# Shaping an antibody against a Martelella DUF3572 protein

The target is a DUF3572 domain-containing protein from Martelella, possibly one domain of it: MQNFADPSENPSREHALAVEILVWLSGEPELLNRFSALTGINIGELRALSQSPGFESAMIGFIAGHEPTLMAFCHDCKVKPETVSHAWQKLEYGGQVD

The binder starts as this antibody Fv: VH: QVQLQESGPGLVKPSETLSLTCTVSGFSLSDSAVHWVRQAPGKGLEWLGVIILLQPLGYNTPFTSRLTISVDTSKNQFSLKLSSVTAADTAVYYCARSSSTYLSHWGQGTLVTVSS VL: EIVLTQSPDFQSVTPKEKVTITCRASQSVGFRLHWYQQKPDQSPKLLIKHADDLVSGIPSRFSGSGSGTDFTLTINSLEAEDAATYYCQQFSLLKMTFGQGTKLEIK

Backbone model:
Amino acid sequence: MQNFADPSENPSREHALAVEILVWLSGEPELLNRFSALTGINIGELRALSQSPGFESAMIGFIAGHEPTLMAFCHDCKVKPETVSHAWQKLEYGGQVD
Amino acid sequence: QVQLQESGPGLVKPSETLSLTCTVSGFSLSDSAVHWVRQAPGKGLEWLGVIILLQPLGYNTPFTSRLTISVDTSKNQFSLKLSSVTAADTAVYYCARSSSTYLSHWGQGTLVTVSS
Amino acid sequence: EIVLTQSPDFQSVTPKEKVTITCRASQSVGFRLHWYQQKPDQSPKLLIKHADDLVSGIPSRFSGSGSGTDFTLTINSLEAEDAATYYCQQFSLLKMTFGQGTKLEIK
């Protein structure tokens, strides 16, 4: 990836990753059930979630919080695991990570 | 064996509403992302919108005031309604299923002509 | 909106030659760039996913490369059956866009 922009100055990067996770999860019914169980978010609430400030944290946190799920996502979607972990650290620490 | 099939009238009069249905088999709409895409004669592909997990989560910006996409799970169908059509809406309309961010399965398409 | 610009719009090619088609995105899409082939009166057919992953059943003469904003589809030894229109596509930010298409014809 040839993106040299400061991650804190490109907030759409985390949003794009969150959308990619959502689309991936849509074809993963077992993982989607686990997402709902862990977060309390019903499938019918996904539109509201996608427009809310908690969307990126919900999607990226779910993937980052379970290594087998992280590795499956990264394999299927051609994403480096460190891209996910950096995005999650940024969301937890308010953009202090590279 | 995933399949998608478009259906609806081939001719629609100007100013009326274009209505199409996509019938799916081999997968559940409740566990999927499905799209409408169109192609005017001799032109390129134009995305219209997506339903993810039974919810219309995205629409192409020029169509937001005229386009509604919806789902009927009891019939394994999702639908398109495009209001106030003109000759510019003449196109082959495709339904498609995405995996990740690519369109893995396409219907065969249905031509809709807008003409008086 | 992420605009995808393909080059060339049209190319007439001799069989067995190498063909290169490019797609440039107006913003980075990472590896989320996919290629389709469409023959006349047919639905598009997925060729390559995630920039360089050849889809099962697609001939090995097709390959893809690139990331970020600059992507390439290559046909290493063109066959007559490869005459078609080729599209690149991305889906980010809940909006999908296609390149304008590249039409290949056989001389």

The site is mostly helical, with hydrophobic residues such as Val19, Leu22, Val23 and Leu46 alongside the charged Glu20, Arg47 and Lys78. Binder residues are marked HC (heavy chain) or LC (light chain) and numbered sequentially along each chain; unmarked residues are the target's.

Every complex here is a computed model, and every outcome is a prediction rather than a measurement. Each mutant is built on, and compared with, the best design so far: the incumbent.

1. What does glutamate in place of LC Phe31 do? It is predicted to be neutral. The ring's contact with Lys78 disappears, while LC Asp53 reaches that lysine and LC His50 hydrogen-bonds to Glu20, perhaps compensating. The starting design stays.

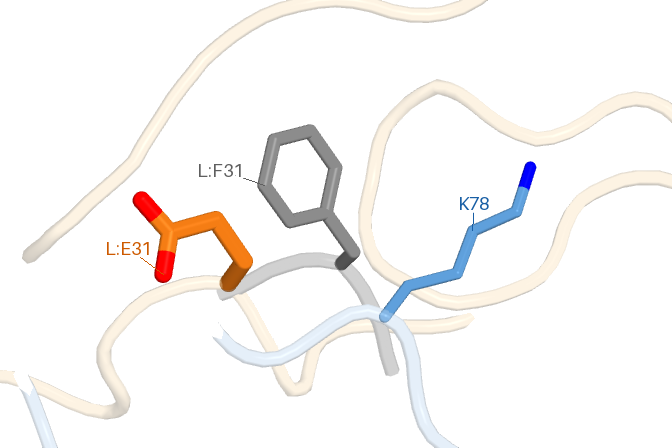
Glutamate in place of LC Phe31 near Lys78, with the old side chain gray, the new one orange and the target blue. Dashes in these pictures mark polar contacts in a single prediction; the discussion ignores those that don't recur across predictions.

2. How about methionine in place of HC Ser98? Predicted affinity falls sharply. The serine only grazes Val23, and the mutant cannot be placed reliably, so a lack of room for methionine is only a guess.

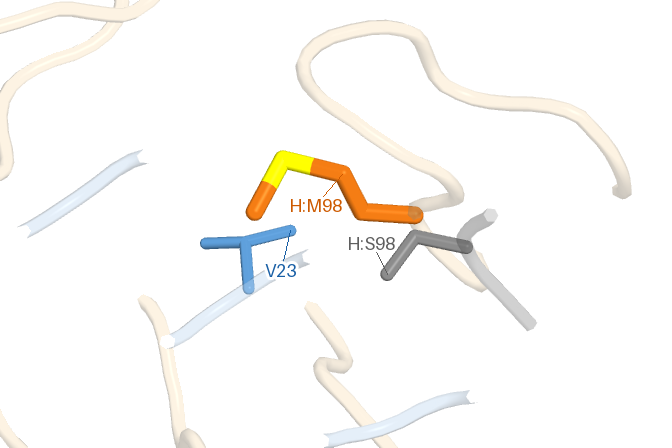
Methionine in place of HC Ser98, with Val23.

3. What follows from alanine in place of HC Leu53? It ranks far worse. Leucine rests against Ser26, Leu32 and Leu46, whereas alanine just brushes Asn33 and Ile43 in a shifted pose. A methyl group seems too small for this largely hydrophobic patch.

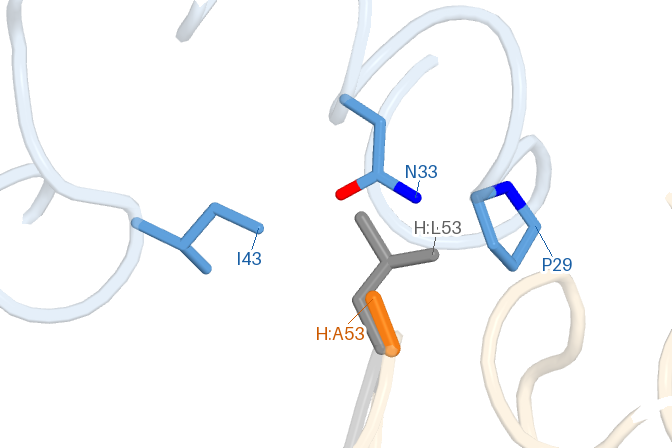
Alanine in place of HC Leu53, with Pro29, Asn33 and Ile43.

4. What about alanine in place of HC Ser32, phenylalanine in place of HC Leu57 and glutamate in place of LC Phe31? Predicted affinity rises, and all three carry forward. Leucine lay against Arg47; the broader ring also covers Leu22, Leu46 and Ser50. HC position 32 loses a backbone hydrogen bond to Ser26, and the glutamate, neutral alone, hardly reaches Lys78. The ring's packing is a plausible cause, though not isolated.

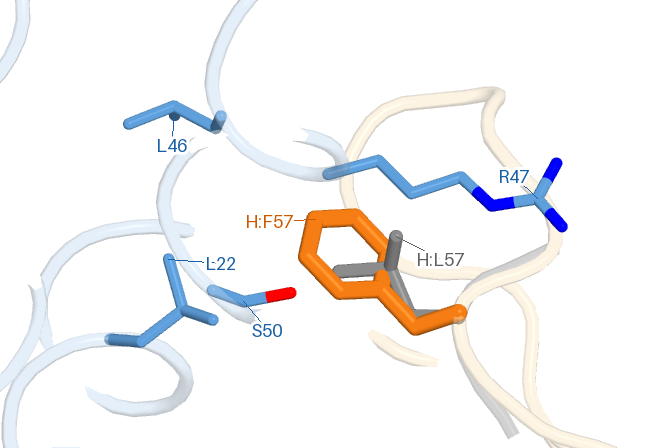
Phenylalanine in place of HC Leu57, with Leu22, Leu46, Arg47 and Ser50.

5. How do threonine in place of HC Pro56, isoleucine in place of HC Ser99 and methionine in place of HC Ser100 fare? They are predicted to be strongly deleterious. In the incumbent, the proline's backbone bonds to Arg47, HC Ser99 skims Val23 and Trp24, and HC Ser100 hydrogen-bonds to Glu20. No dependable pose emerges to show what replaces these contacts.

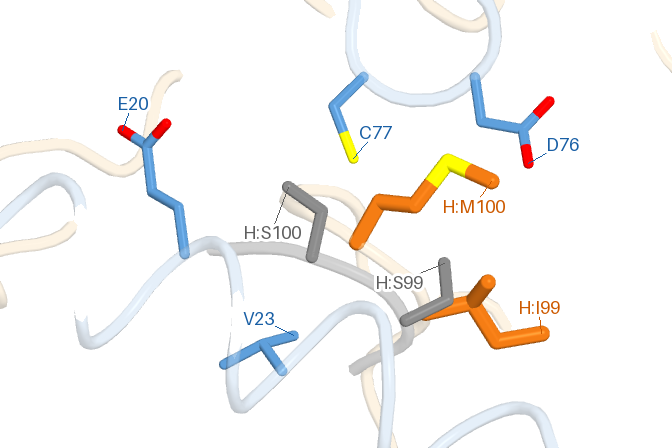
Isoleucine and methionine in place of HC Ser99 and HC Ser100, with Glu20, Val23 and Cys77.

6. What of serine in place of HC Asp31, leucine in place of HC Ala33 and phenylalanine in place of HC Gln55? The mutant ranks worse. Serine settles against Pro29, and leucine against Val23 and Ser26, all faint contacts before. But glutamine's bond to the Ile43 backbone goes, the binder shifts, and HC Ser100 and HC Thr101 release Glu20, which may outweigh the added packing.

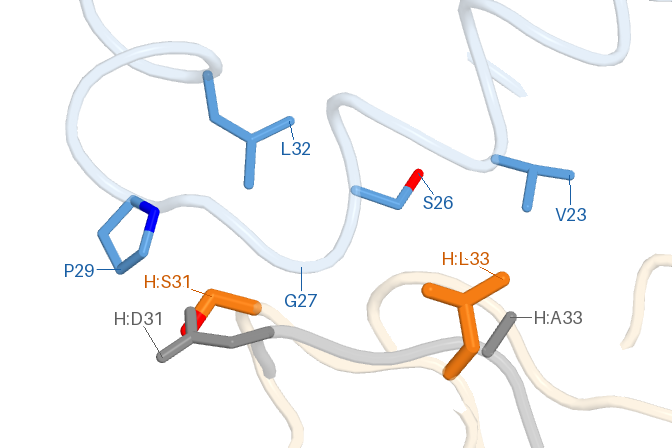
Serine and leucine in place of HC Asp31 and HC Ala33, with Val23, Ser26 and Pro29.

7. And phenylalanine in place of HC Gln55 alone? It ranks about the same and is not kept. The Ile43 bond and Gly44 contact vanish, and the ring finds no lasting partner. The previous setback therefore probably involves the other changes.

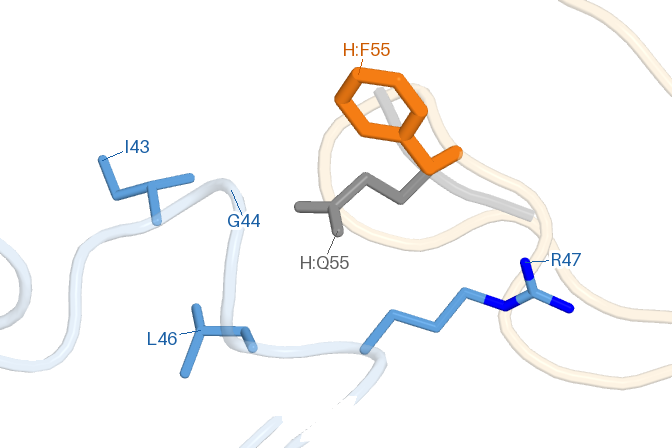
Phenylalanine in place of HC Gln55, with Ile43, Gly44 and Arg47.

8. Does glutamate in place of LC Ser28 matter? It is predicted to be neutral, so the incumbent stands. Serine lightly touches Asn10, Ser12 and Arg13; glutamate only grazes Arg13, forming no salt bridge despite the opposite charge.

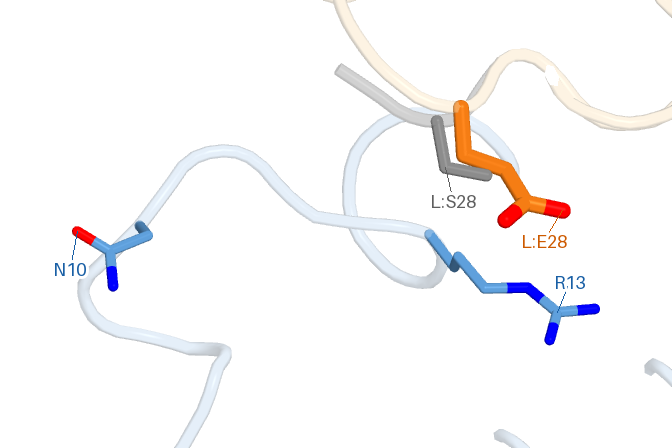
Glutamate in place of LC Ser28, with Asn10 and Arg13.

9. What does arginine in place of HC Ser99 do? It is predicted to be beneficial and joins the incumbent. Where serine hardly reached Val23 and Trp24, the long, positive side chain bonds to the Trp24 backbone and forms a salt bridge with Glu28. That apparently outweighs HC Gln55 letting go of Ile43 and Gly44.

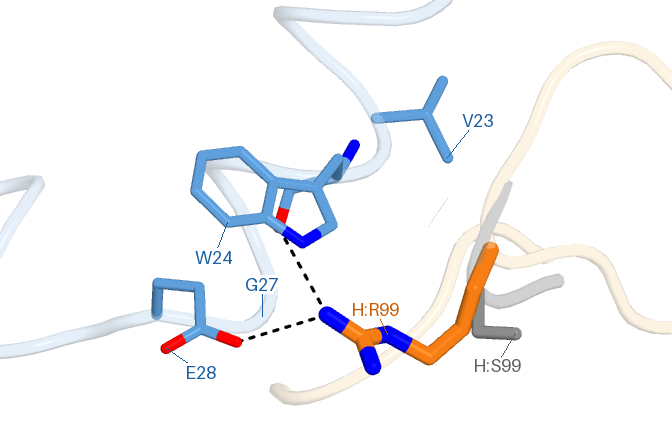
Arginine in place of HC Ser99, with Trp24 and Glu28.

10. How about asparagine in place of LC Ser28? Predicted affinity holds about level, and the change is dropped. Asparagine adds packing against Arg13, but the hydrogen bonds this position now makes to Ser12 and Arg13 use its backbone. That may explain why neither replacement matters much.

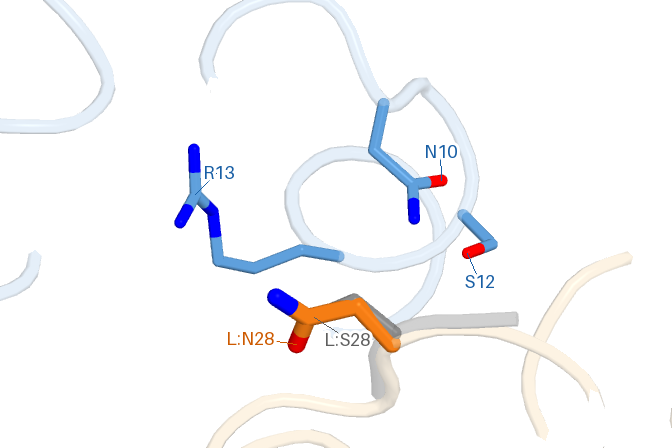
Asparagine in place of LC Ser28, with Ser12 and Arg13.

11. What comes of isoleucine in place of HC Ser100, serine in place of LC Leu93 and phenylalanine in place of LC Leu94? The mutant ranks better and becomes the incumbent. Isoleucine gives up the Glu20 hydrogen bond but lies against both Glu20 and Cys77. LC position 93 leaves His15 for Pro11 and a bond to the Ser8 backbone. Phenylalanine keeps Val19 and Ser50 and adds the target's Leu22 and Phe55, probably burying more hydrophobic surface. The pose also moves, restoring HC Gln55's contacts and breaking HC Arg99's bonds, so no single change can take the credit.

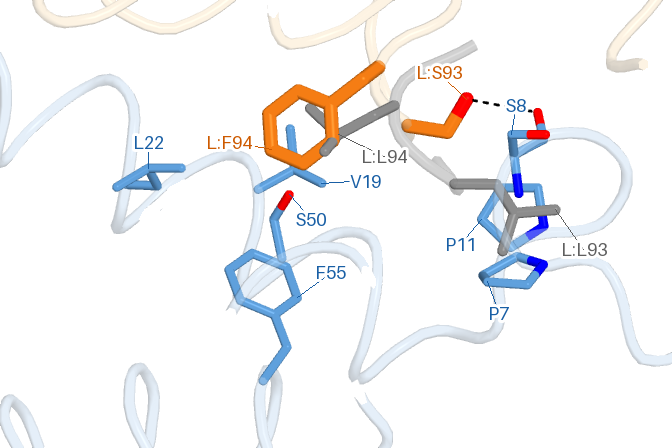
Serine and phenylalanine in place of LC Leu93 and LC Leu94, with Ser8, Pro11, Val19, Leu22 and Phe55.

12. What about isoleucine in place of HC Ala32, leucine in place of HC Ile52 and aspartate in place of LC Ser93? Predicted affinity falls. Isoleucine loses alanine's faint touch on Ser26, while leucine gains packing against Leu22, Val23 and Ser26. Aspartate trades Ser8 and Pro11 for His15, and HC Gln55 loses Ile43 and Gly44; either could be the cost.

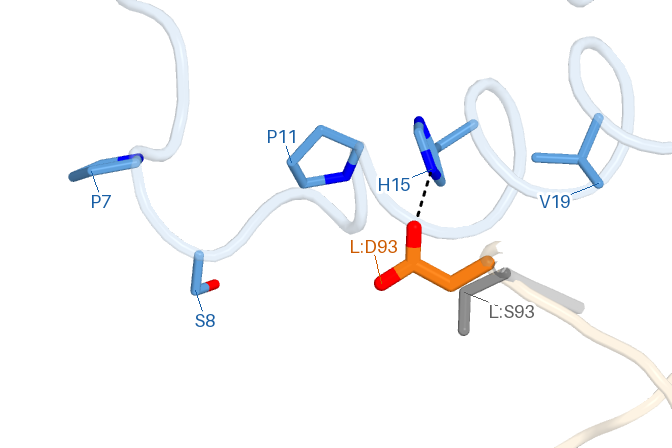
Aspartate in place of LC Ser93, with Ser8, Pro11 and His15.

13. How do valine in place of HC Ala33, tyrosine in place of LC Arg32 and glutamate in place of LC Ser93 fare? The mutant is far less likely to bind, by the model. Valine, like alanine, only skims Val23 and Ser26. Tyrosine replaces the Glu20 salt bridge with a hydrogen bond and loses Ala16, while glutamate leaves Ser8 and Pro11 for His15. The missing charge pair may contribute.

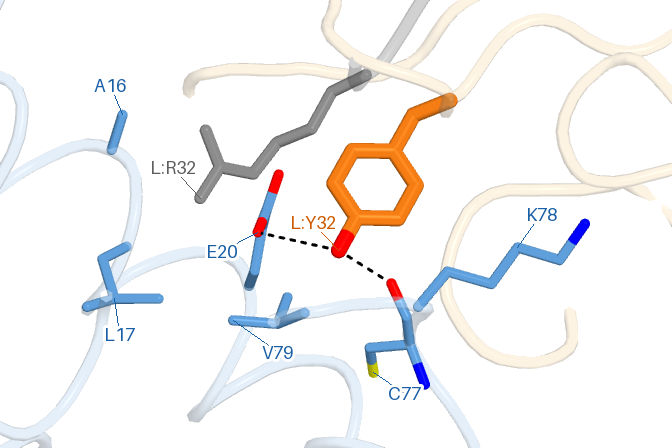
Tyrosine in place of LC Arg32, with Ala16 and Glu20.

14. What of phenylalanine in place of HC Ser30, tyrosine in place of LC Phe91 and arginine in place of LC Ser93? They rank far worse. Of the original residues, only LC Ser93 makes close contact, with Ser8 and Pro11. All three side chains grow, but without a trustworthy pose the cause stays open.

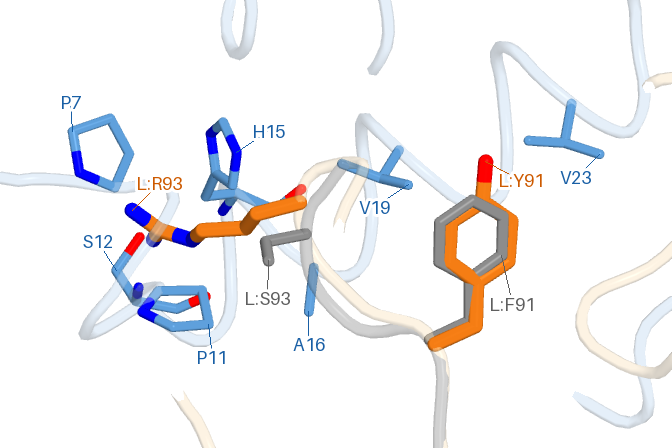
Tyrosine and arginine in place of LC Phe91 and LC Ser93, with Pro11, His15, Val19 and Val23.

15. What happens with glutamine in place of HC Phe57, threonine in place of HC Ile100 and arginine in place of HC Thr101? Predicted affinity falls steeply. The changes remove the ring lying over Leu22 and Leu46 and alter two residues resting on Glu20. Lost packing is plausible, but the new pose is too uncertain to confirm it.

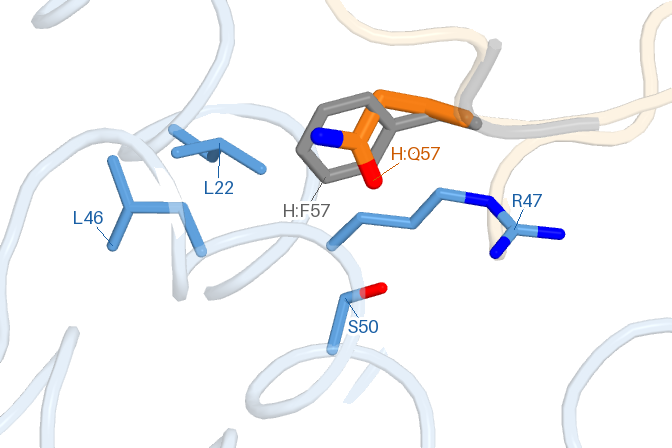
Glutamine in place of HC Phe57, with Leu22, Leu46, Arg47 and Ser50.

16. And tyrosine in place of HC Ile52, glutamate in place of HC Pro56 and tryptophan in place of HC Phe57? Together they are predicted to be deleterious. Tyrosine meets Val23 more closely, and glutamate keeps proline's backbone bond to Arg47. Tryptophan retains Leu22, Leu46 and Arg47 but misses Ser50, and HC Gln55 loses its hydrogen bonds, suggesting the bulkier loop fits less well.

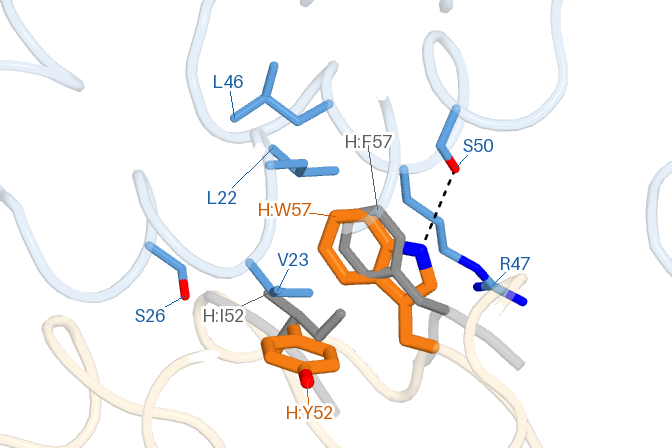
Tyrosine and tryptophan in place of HC Ile52 and HC Phe57, with Leu22, Val23, Leu46 and Arg47.

17. What about phenylalanine in place of HC Gln55, serine in place of HC Ile100 and leucine in place of LC Ser93? The mutant ranks worse. Phenylalanine keeps Gly44 but cannot make glutamine's hydrogen bonds, serine loses the packing against Glu20 and Cys77, and leucine exchanges Ser8 for Ala16. The first change was neutral earlier, which tentatively points to the two reversions.

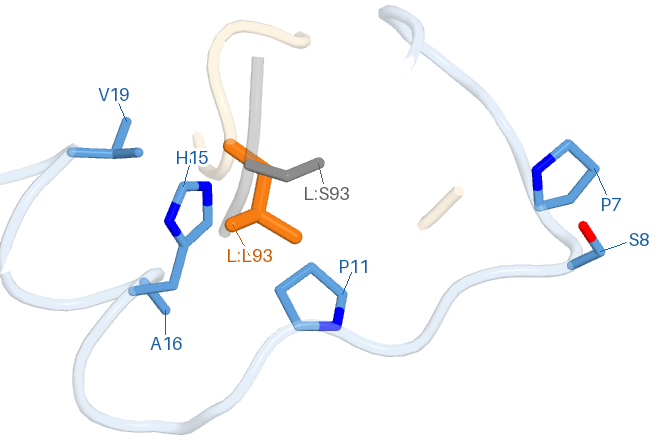
Leucine in place of LC Ser93, with Ser8, Pro11 and Ala16.

18. How do tyrosine in place of HC Phe57, leucine in place of LC Arg32 and asparagine in place of LC Asp53 fare? They rank far worse. Tyrosine bonds to the Arg47 backbone but loses Ser50, HC Gln55 again loses its hydrogen bonds, and asparagine drops a faint Lys78 contact. Leucine touches Glu20 but cannot pair with its charge, a possibly costly loss shared with mutant 13.

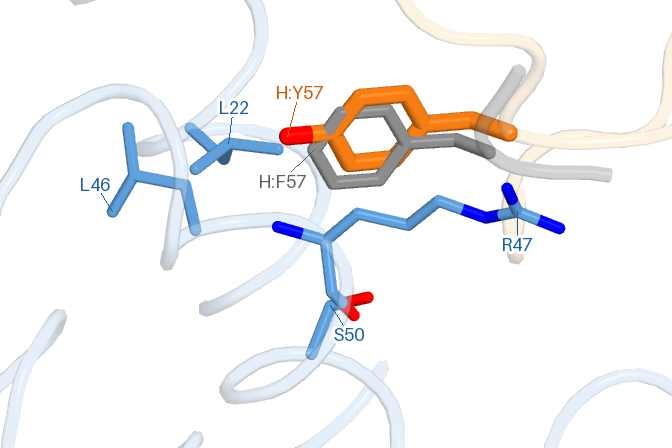
Tyrosine in place of HC Phe57, with Leu22, Leu46, Arg47 and Ser50.

The best design is mutant 11, which ranks far better than the start and has a confidently predicted interface. It carries HC Ala32, HC Phe57, HC Arg99, HC Ile100, LC Glu31, LC Ser93 and LC Phe94.

Its sequence is: VH: QVQLQESGPGLVKPSETLSLTCTVSGFSLSDAAVHWVRQAPGKGLEWLGVIILLQPFGYNTPFTSRLTISVDTSKNQFSLKLSSVTAADTAVYYCARSRITYLSHWGQGTLVTVSS VL: EIVLTQSPDFQSVTPKEKVTITCRASQSVGERLHWYQQKPDQSPKLLIKHADDLVSGIPSRFSGSGSGTDFTLTINSLEAEDAATYYCQQFSSFKMTFGQGTKLEIK

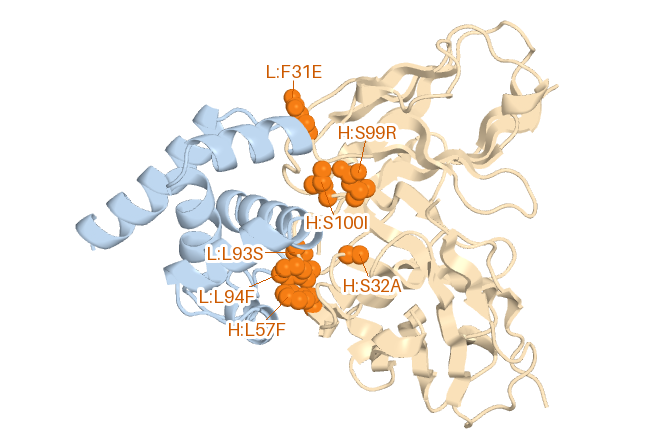
The final complex, with the target pale blue, the binder pale orange and side chains that differ from the start as orange spheres.

The predictions favor hydrophobic cover for this target's helices: HC Leu53 against Leu32 and Ile43, HC Phe57 over Leu22 and Leu46, LC Phe94 over Val19, Leu22 and Phe55, and HC Ile100 beside Cys77. Around these they favor matched polar partners, with positive LC Arg32 at Glu20 and small LC Ser93 at the Ser8 backbone. Salt bridges from LC Asp52 to Lys78 and LC Lys95 to Glu9 are modelled but untested. Arginine at HC position 99 is predicted to help on its own, although its bonds do not survive in the final pose.

The clearest things to avoid are alanine at HC position 53 and methionine at HC position 98, each tested alone. Every mutant that replaces LC Arg32, LC Ser93 or HC Phe57 also ranks worse, though always alongside other changes, so the predictions favor keeping them without showing that each is essential.